Q: How does a nanobody grip a surface where exposed hydrophobic side chains lie among acidic ones? The target is the TRAM domain of RimO, the ribosomal protein uS12 methylthiotransferase of Hydrogenovibrio crunogenus.

Target: QAKIGKTIQVLVDEVDEEGAIARSKADAPEIDGMVFIPEGHHLNPGDFVEVEVFAADEYDLWATPVG

Starting nanobody: QVQLVESGGGLVQAGDSLRLSCAASGRLGIGLRIAWFRQAPGKEREFVAAILWSTGRTYYADSVRGRFTISKDNAKNTVNLRMNSLKSEDTAIYYCAAANAFYAYNPSDPNLYDYWGQGTQVTVSS

A: It has to cover the nonpolar patches while leaving the carboxylates water or polar partners. Structures and binding changes here are computed, not measured in a lab. Numbering runs sequentially along each chain, with no antibody scheme.

Q: The first variant has T to V at position 55, in CDR2, and A to V at position 99, in CDR3. T55 rests on target M34; A99 has no stable contact. Does it bind more tightly than the start?

A: Yes, more tightly in the prediction, so it becomes the running best. V55 only grazes target E14 and M34, and V99 makes no lasting contact, leaving the gain unexplained.

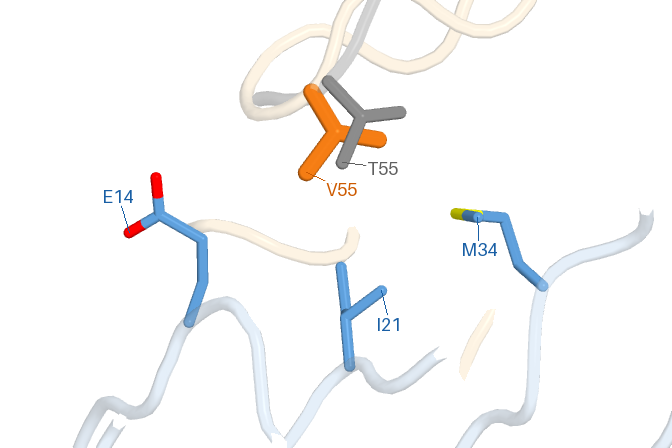
T to V at position 55, with the old side chain gray, the new one orange, and target E14, I21 and M34 blue. The close-ups each come from a single predicted structure, whose polar contacts are dashed; some don't hold up in repeat predictions, and the text doesn't count them.

Q: How do Y to W at position 59 and A to P at position 101 affect affinity? Binder Y59 touches target Y59 and hydrogen-bonds to D60. A101 meets target F36, its backbone bonding to W62.

A: Predicted affinity falls sharply. No reliable bound arrangement emerges, so contacts cannot say which substitution is responsible.

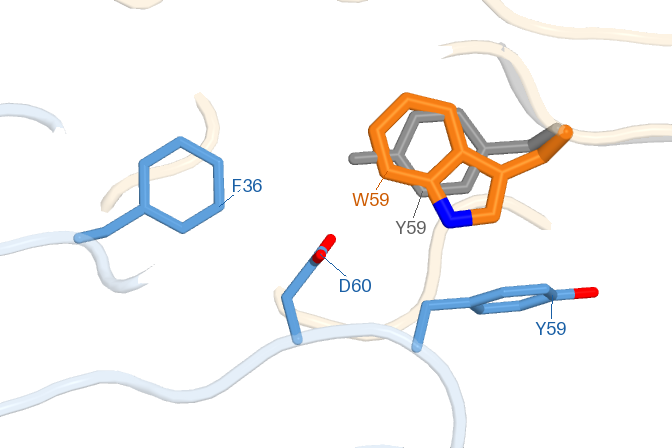
Y to W at position 59, overlaid on the earlier pose, with target F36, Y59 and D60.

Q: Do P to L at position 107 and L to Q at position 112 weaken or strengthen association? In CDR3, P107 lies against target Y59, while L112 has no regular partner.

A: They strengthen the modelled association, and both are kept. L107 retains that contact and adds a backbone hydrogen bond to target D57, perhaps because leucine has the amide hydrogen proline lacks. Q112 stays unengaged. Binder L52 also gains target I21, and R57 bonds to target D32's backbone.

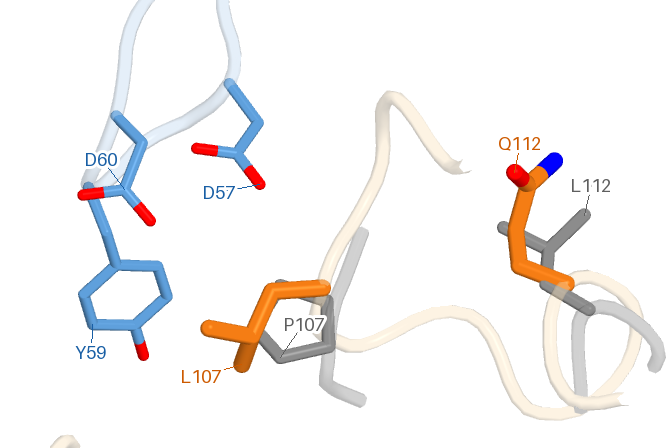
P to L at position 107 and L to Q at position 112, with target D57, Y59 and D60.

Q: Would I to P at position 30 with N to R at position 106 mature affinity? I30, in CDR1, spans target E14, V15, D16 and I21; N106 brushes target D57.

A: No, predicted affinity erodes badly. P30 keeps only target D16, while R106 still just brushes D57. Lost isoleucine packing is a likely cause.

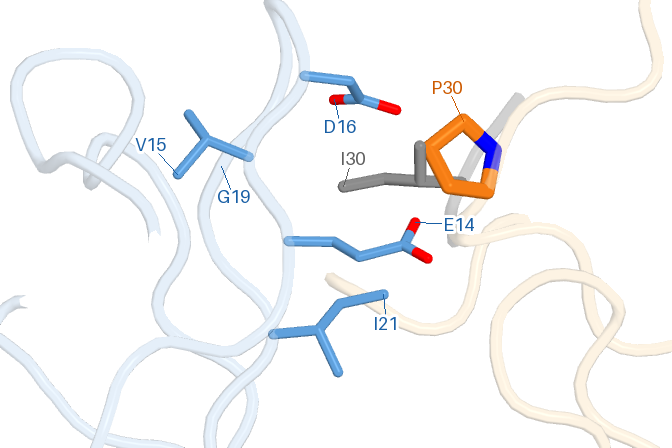
I to P at position 30, with target E14, V15, D16 and I21.

Q: Take L to I at position 52, S to G at position 54 and D to K at position 114. L52 contacts target I21 and F36, S54 skims target E14 and I21, and D114 holds nothing steadily. Is binding tighter?

A: Yes, computed binding is tighter, and all three carry forward. I52 keeps target F36, G54 skims target E14, and K114 remains free. V55 now packs against target I21 and makes a backbone hydrogen bond to E14, suggesting that CDR2 settles closer.

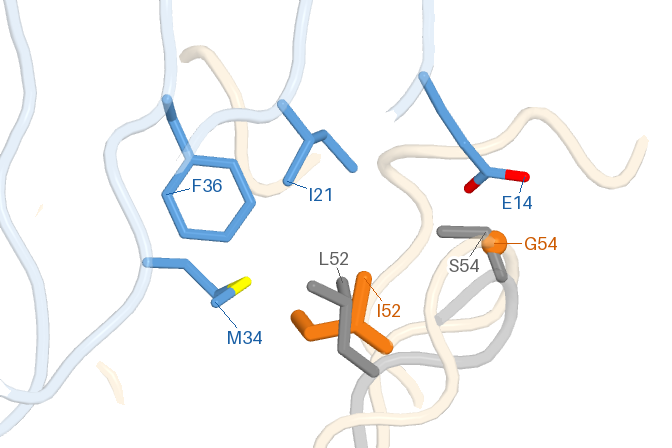
L to I at position 52 and S to G at position 54, with target E14, I21 and F36.

Q: Evaluate G to P at position 31 with R to Q at position 33. These CDR1 residues lightly touch target I21 and W62, respectively.

A: Predicted affinity drops steeply, with no dependable placement on the target. Proline may distort the loop, but its effect is not isolated.

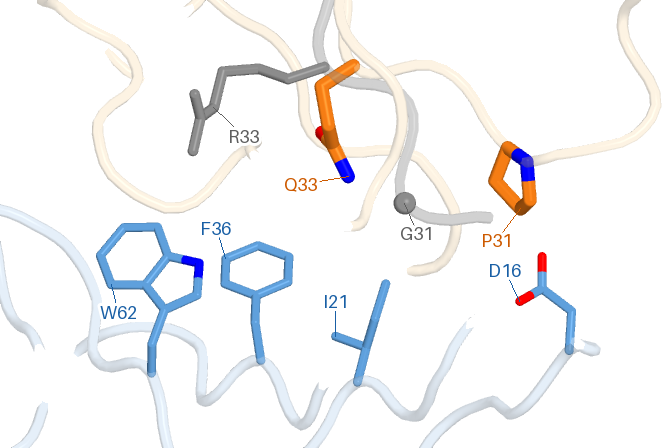
G to P at position 31 and R to Q at position 33, overlaid on the earlier pose, with target I21 and W62.

Q: What happens to association with R to K at position 57 and Y to W at position 105? R57 meets target M34 and bonds to D32's backbone; Y105 covers target F54, A55 and W62.

A: It is predicted to weaken. Those contacts persist, and K57 adds a salt bridge to target D60, but L107 loses its bond to target D57. The larger ring may displace CDR3.

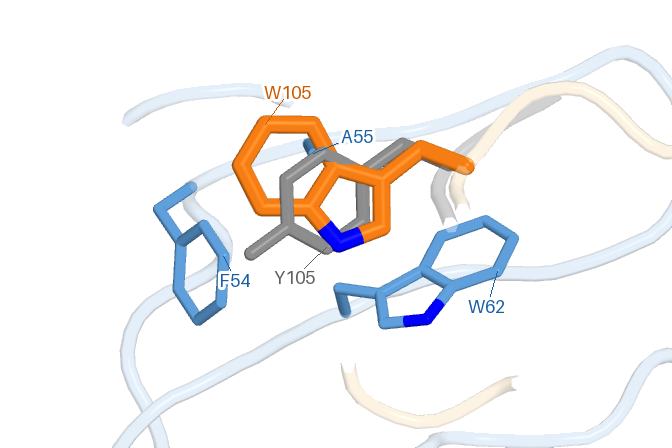
Y to W at position 105, with target F54, A55 and W62.

Q: Are G to F at position 29 and F to M at position 102 affinity-maturing? G29 grazes target D16; F102 nestles against target E18 through I21 and F36 through P38.

A: No, modelled affinity erodes. F29 reaches target E18, but M102 loses target E18, I21 and I37, and binder N100 loses its hydrogen bond to E18. Methionine probably fills this patch less well.

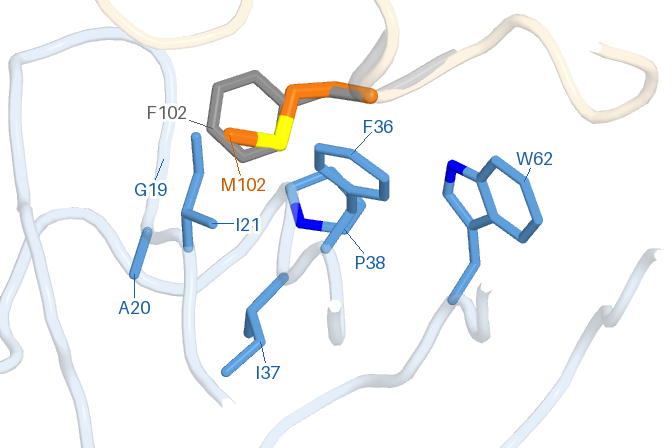
F to M at position 102, with target G19, A20, I21, F36 and P38.

Q: Does R to Y at position 33 with R to K at position 57 tighten binding? R33 skims target W62, and R57 engages target D32 and M34.

A: No, predicted binding loosens. Y33 grazes target D60, while K57 keeps both contacts and adds target G33. L107 trades target Y59 for W62, but no clear cause stands out.

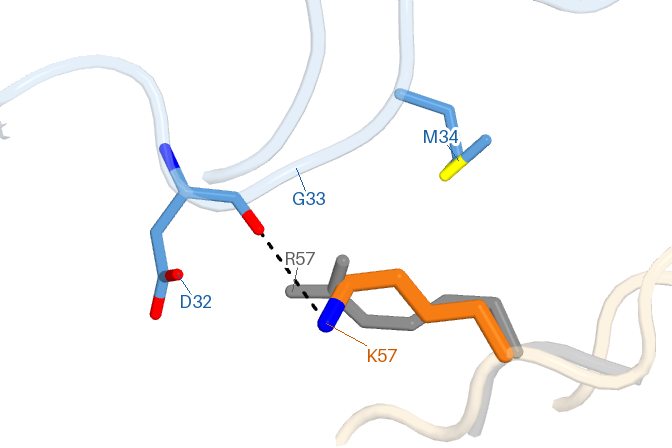
R to K at position 57, with target D32, G33 and M34.

Q: Assess G to Q at position 29 with L to R at position 107. G29 brushes target D16; L107 holds target D57 and Y59.

A: Computed affinity decreases, although Q29 hydrogen-bonds to target E17 and R107 forms salt bridges with target D57 and D60. These may not repay the loss of leucine's packing and backbone bond.

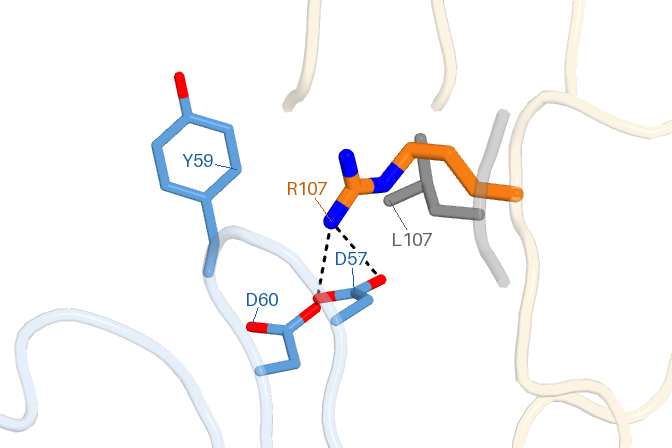
L to R at position 107, with target D57, Y59 and D60.

Q: Do G to S at position 54 and Y to P at position 105 strengthen or weaken association? G54 grazes target E14; Y105 lies across target F54, A55 and W62.

A: They weaken it in the prediction. P105 retains only target W62. S54 skims target E14 and I21, while V55 loses its E14 bond and I21 packing. New CDR3 backbone bonds apparently fail to compensate.

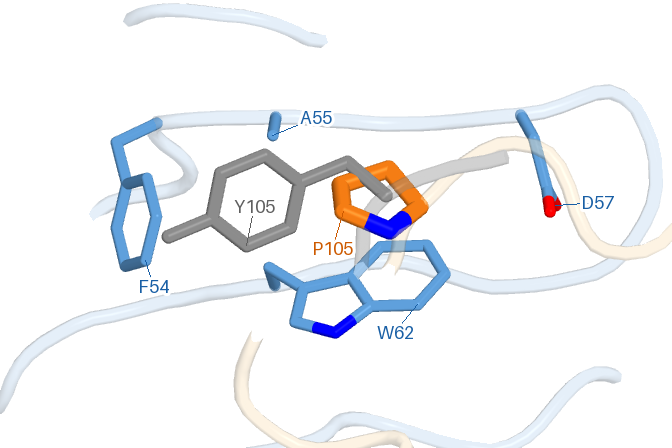
Y to P at position 105, with target F54, A55, D57 and W62.

Q: Would R to S at position 33, G to K at position 54 and A to P at position 101 mature affinity? R33 and G54 skim target W62 and E14, respectively; A101 holds target F36 and W62.

A: No, predicted affinity erodes severely. P101 preserves alanine's contacts, and S33 disengages. K54 leans on target E14 while V55 loses hold of it, so disturbed CDR2 packing may contribute.

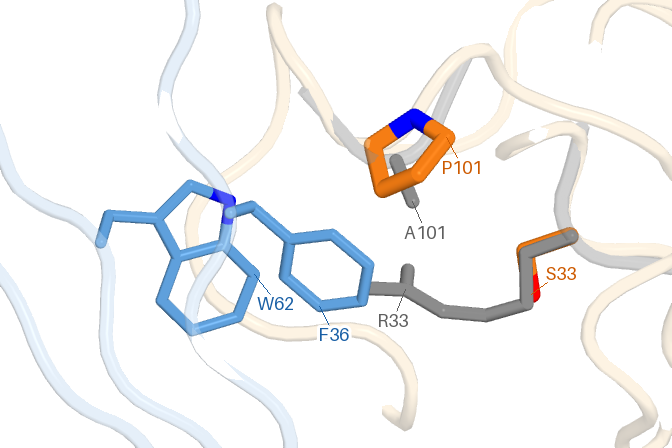
A to P at position 101 and R to S at position 33, with target F36 and W62.

Q: Is binding tighter with G to R at position 54 and Y to R at position 59? G54 brushes target E14; binder Y59 engages target Y59 and D60.

A: No, modelled binding is far looser. R54 forms a salt bridge with target E14, and R59 with target D32 and D60, yet V55 loses target E14 and I21. Charge pairing seems a poor replacement for close fit.

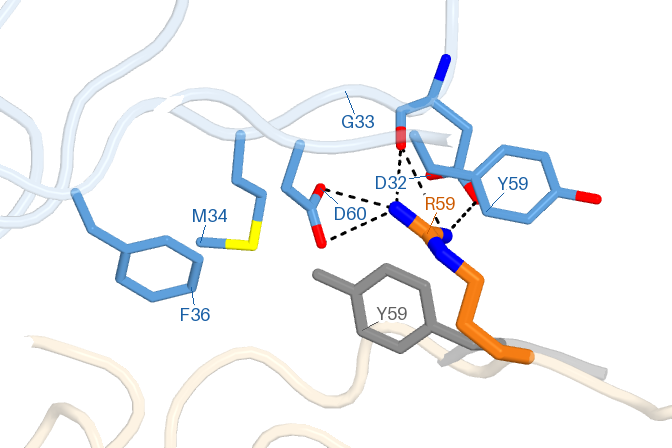
Y to R at position 59, with target D32, Y59 and D60.

Q: How does affinity respond to G to V at position 31 and I to L at position 52? G31 grazes target I21; I52 sits on target F36.

A: It falls greatly in the prediction. L52 keeps that contact. V31 packs against target I21, possibly crowding out V55, while the backbone bonds from I30 to target D16 and V55 to target E14 disappear.

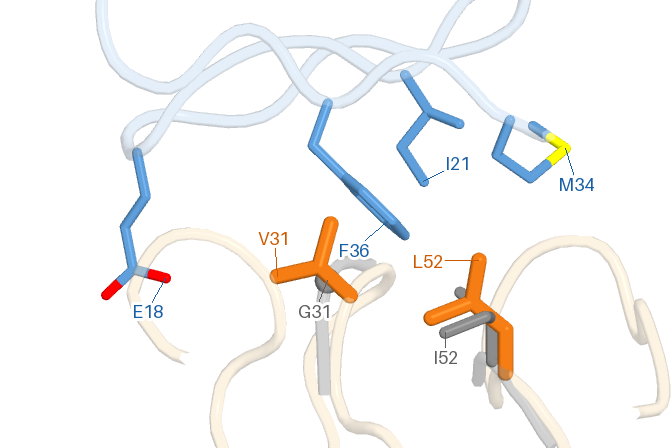
I to L at position 52 and G to V at position 31, with target I21, M34 and F36.

Q: Consider I to G at position 30, I to Q at position 52 and Y to S at position 103. I30 covers target E14 through D16 and I21, I52 target F36, and Y103 target P38. Stronger or weaker association?

A: Much weaker, as modelled. Q52 touches target M34 and F36, but G30 scarcely reaches the target and S103 lets go. Lost hydrophobic packing probably matters.

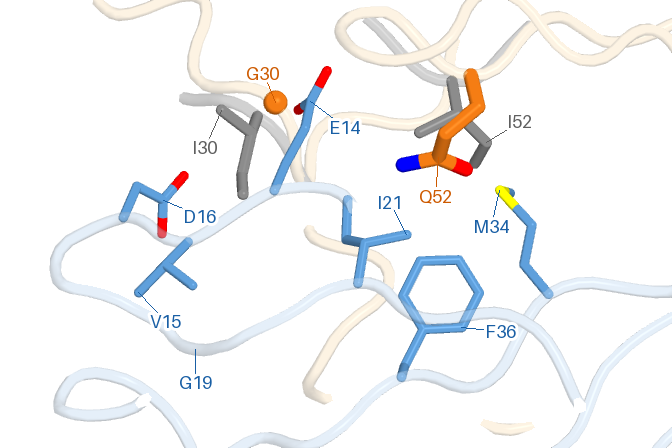
I to G at position 30 and I to Q at position 52, with target D16, I21, M34 and F36.

Q: Would V to I at position 55, Y to R at position 103 and Y to F at position 105 mature affinity? V55 holds target E14 and I21, Y103 target P38, and Y105 target F54, A55 and W62.

A: No, expected affinity erodes. I55 and F105 preserve those contacts, with I55 adding target M34. R103 loses target P38, a plausible but unisolated cause.

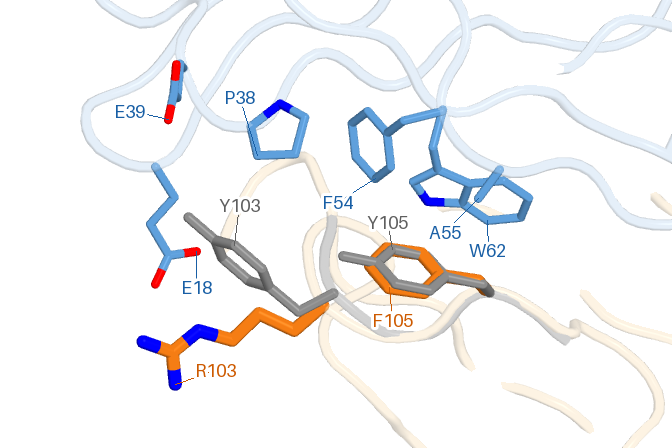
Y to F at position 105 and Y to R at position 103, with target P38, F54, A55 and W62.

Q: Which design is best overall?

A: The one carrying I52, G54, V55, V99, L107, Q112 and K114, predicted to bind far better than the start. These arrived in groups, so none earns sole credit.

Its sequence: QVQLVESGGGLVQAGDSLRLSCAASGRLGIGLRIAWFRQAPGKEREFVAAIIWGVGRTYYADSVRGRFTISKDNAKNTVNLRMNSLKSEDTAIYYCAAVNAFYAYNLSDPNQYKYWGQGTQVTVSS

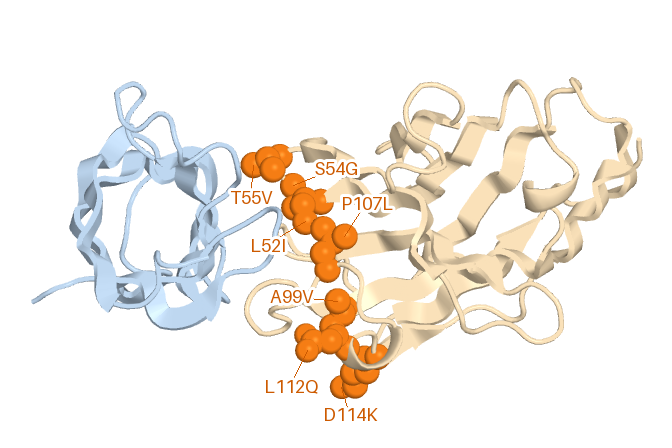
The final complex, with the target pale blue, the binder pale orange and substituted side chains as orange spheres.

Q: What does this target want from a binder?

A: The predictions favor branched hydrophobic residues at binder positions 30, 52 and 55, around target I21 and F36. They favor aromatics too: F102 and Y103 at target P38, Y105 over target F54 and W62, and binder Y59 at target D60. Backbone bonds from I30, V55, A101 and L107 secure the loops, while R27, R57 and N100 supply polar partners.

They also favor keeping glycine at binder positions 31 and 54, and avoiding new prolines in the contact loops, smaller hydrophobic anchors, or salt bridges gained at the expense of packing and backbone bonds.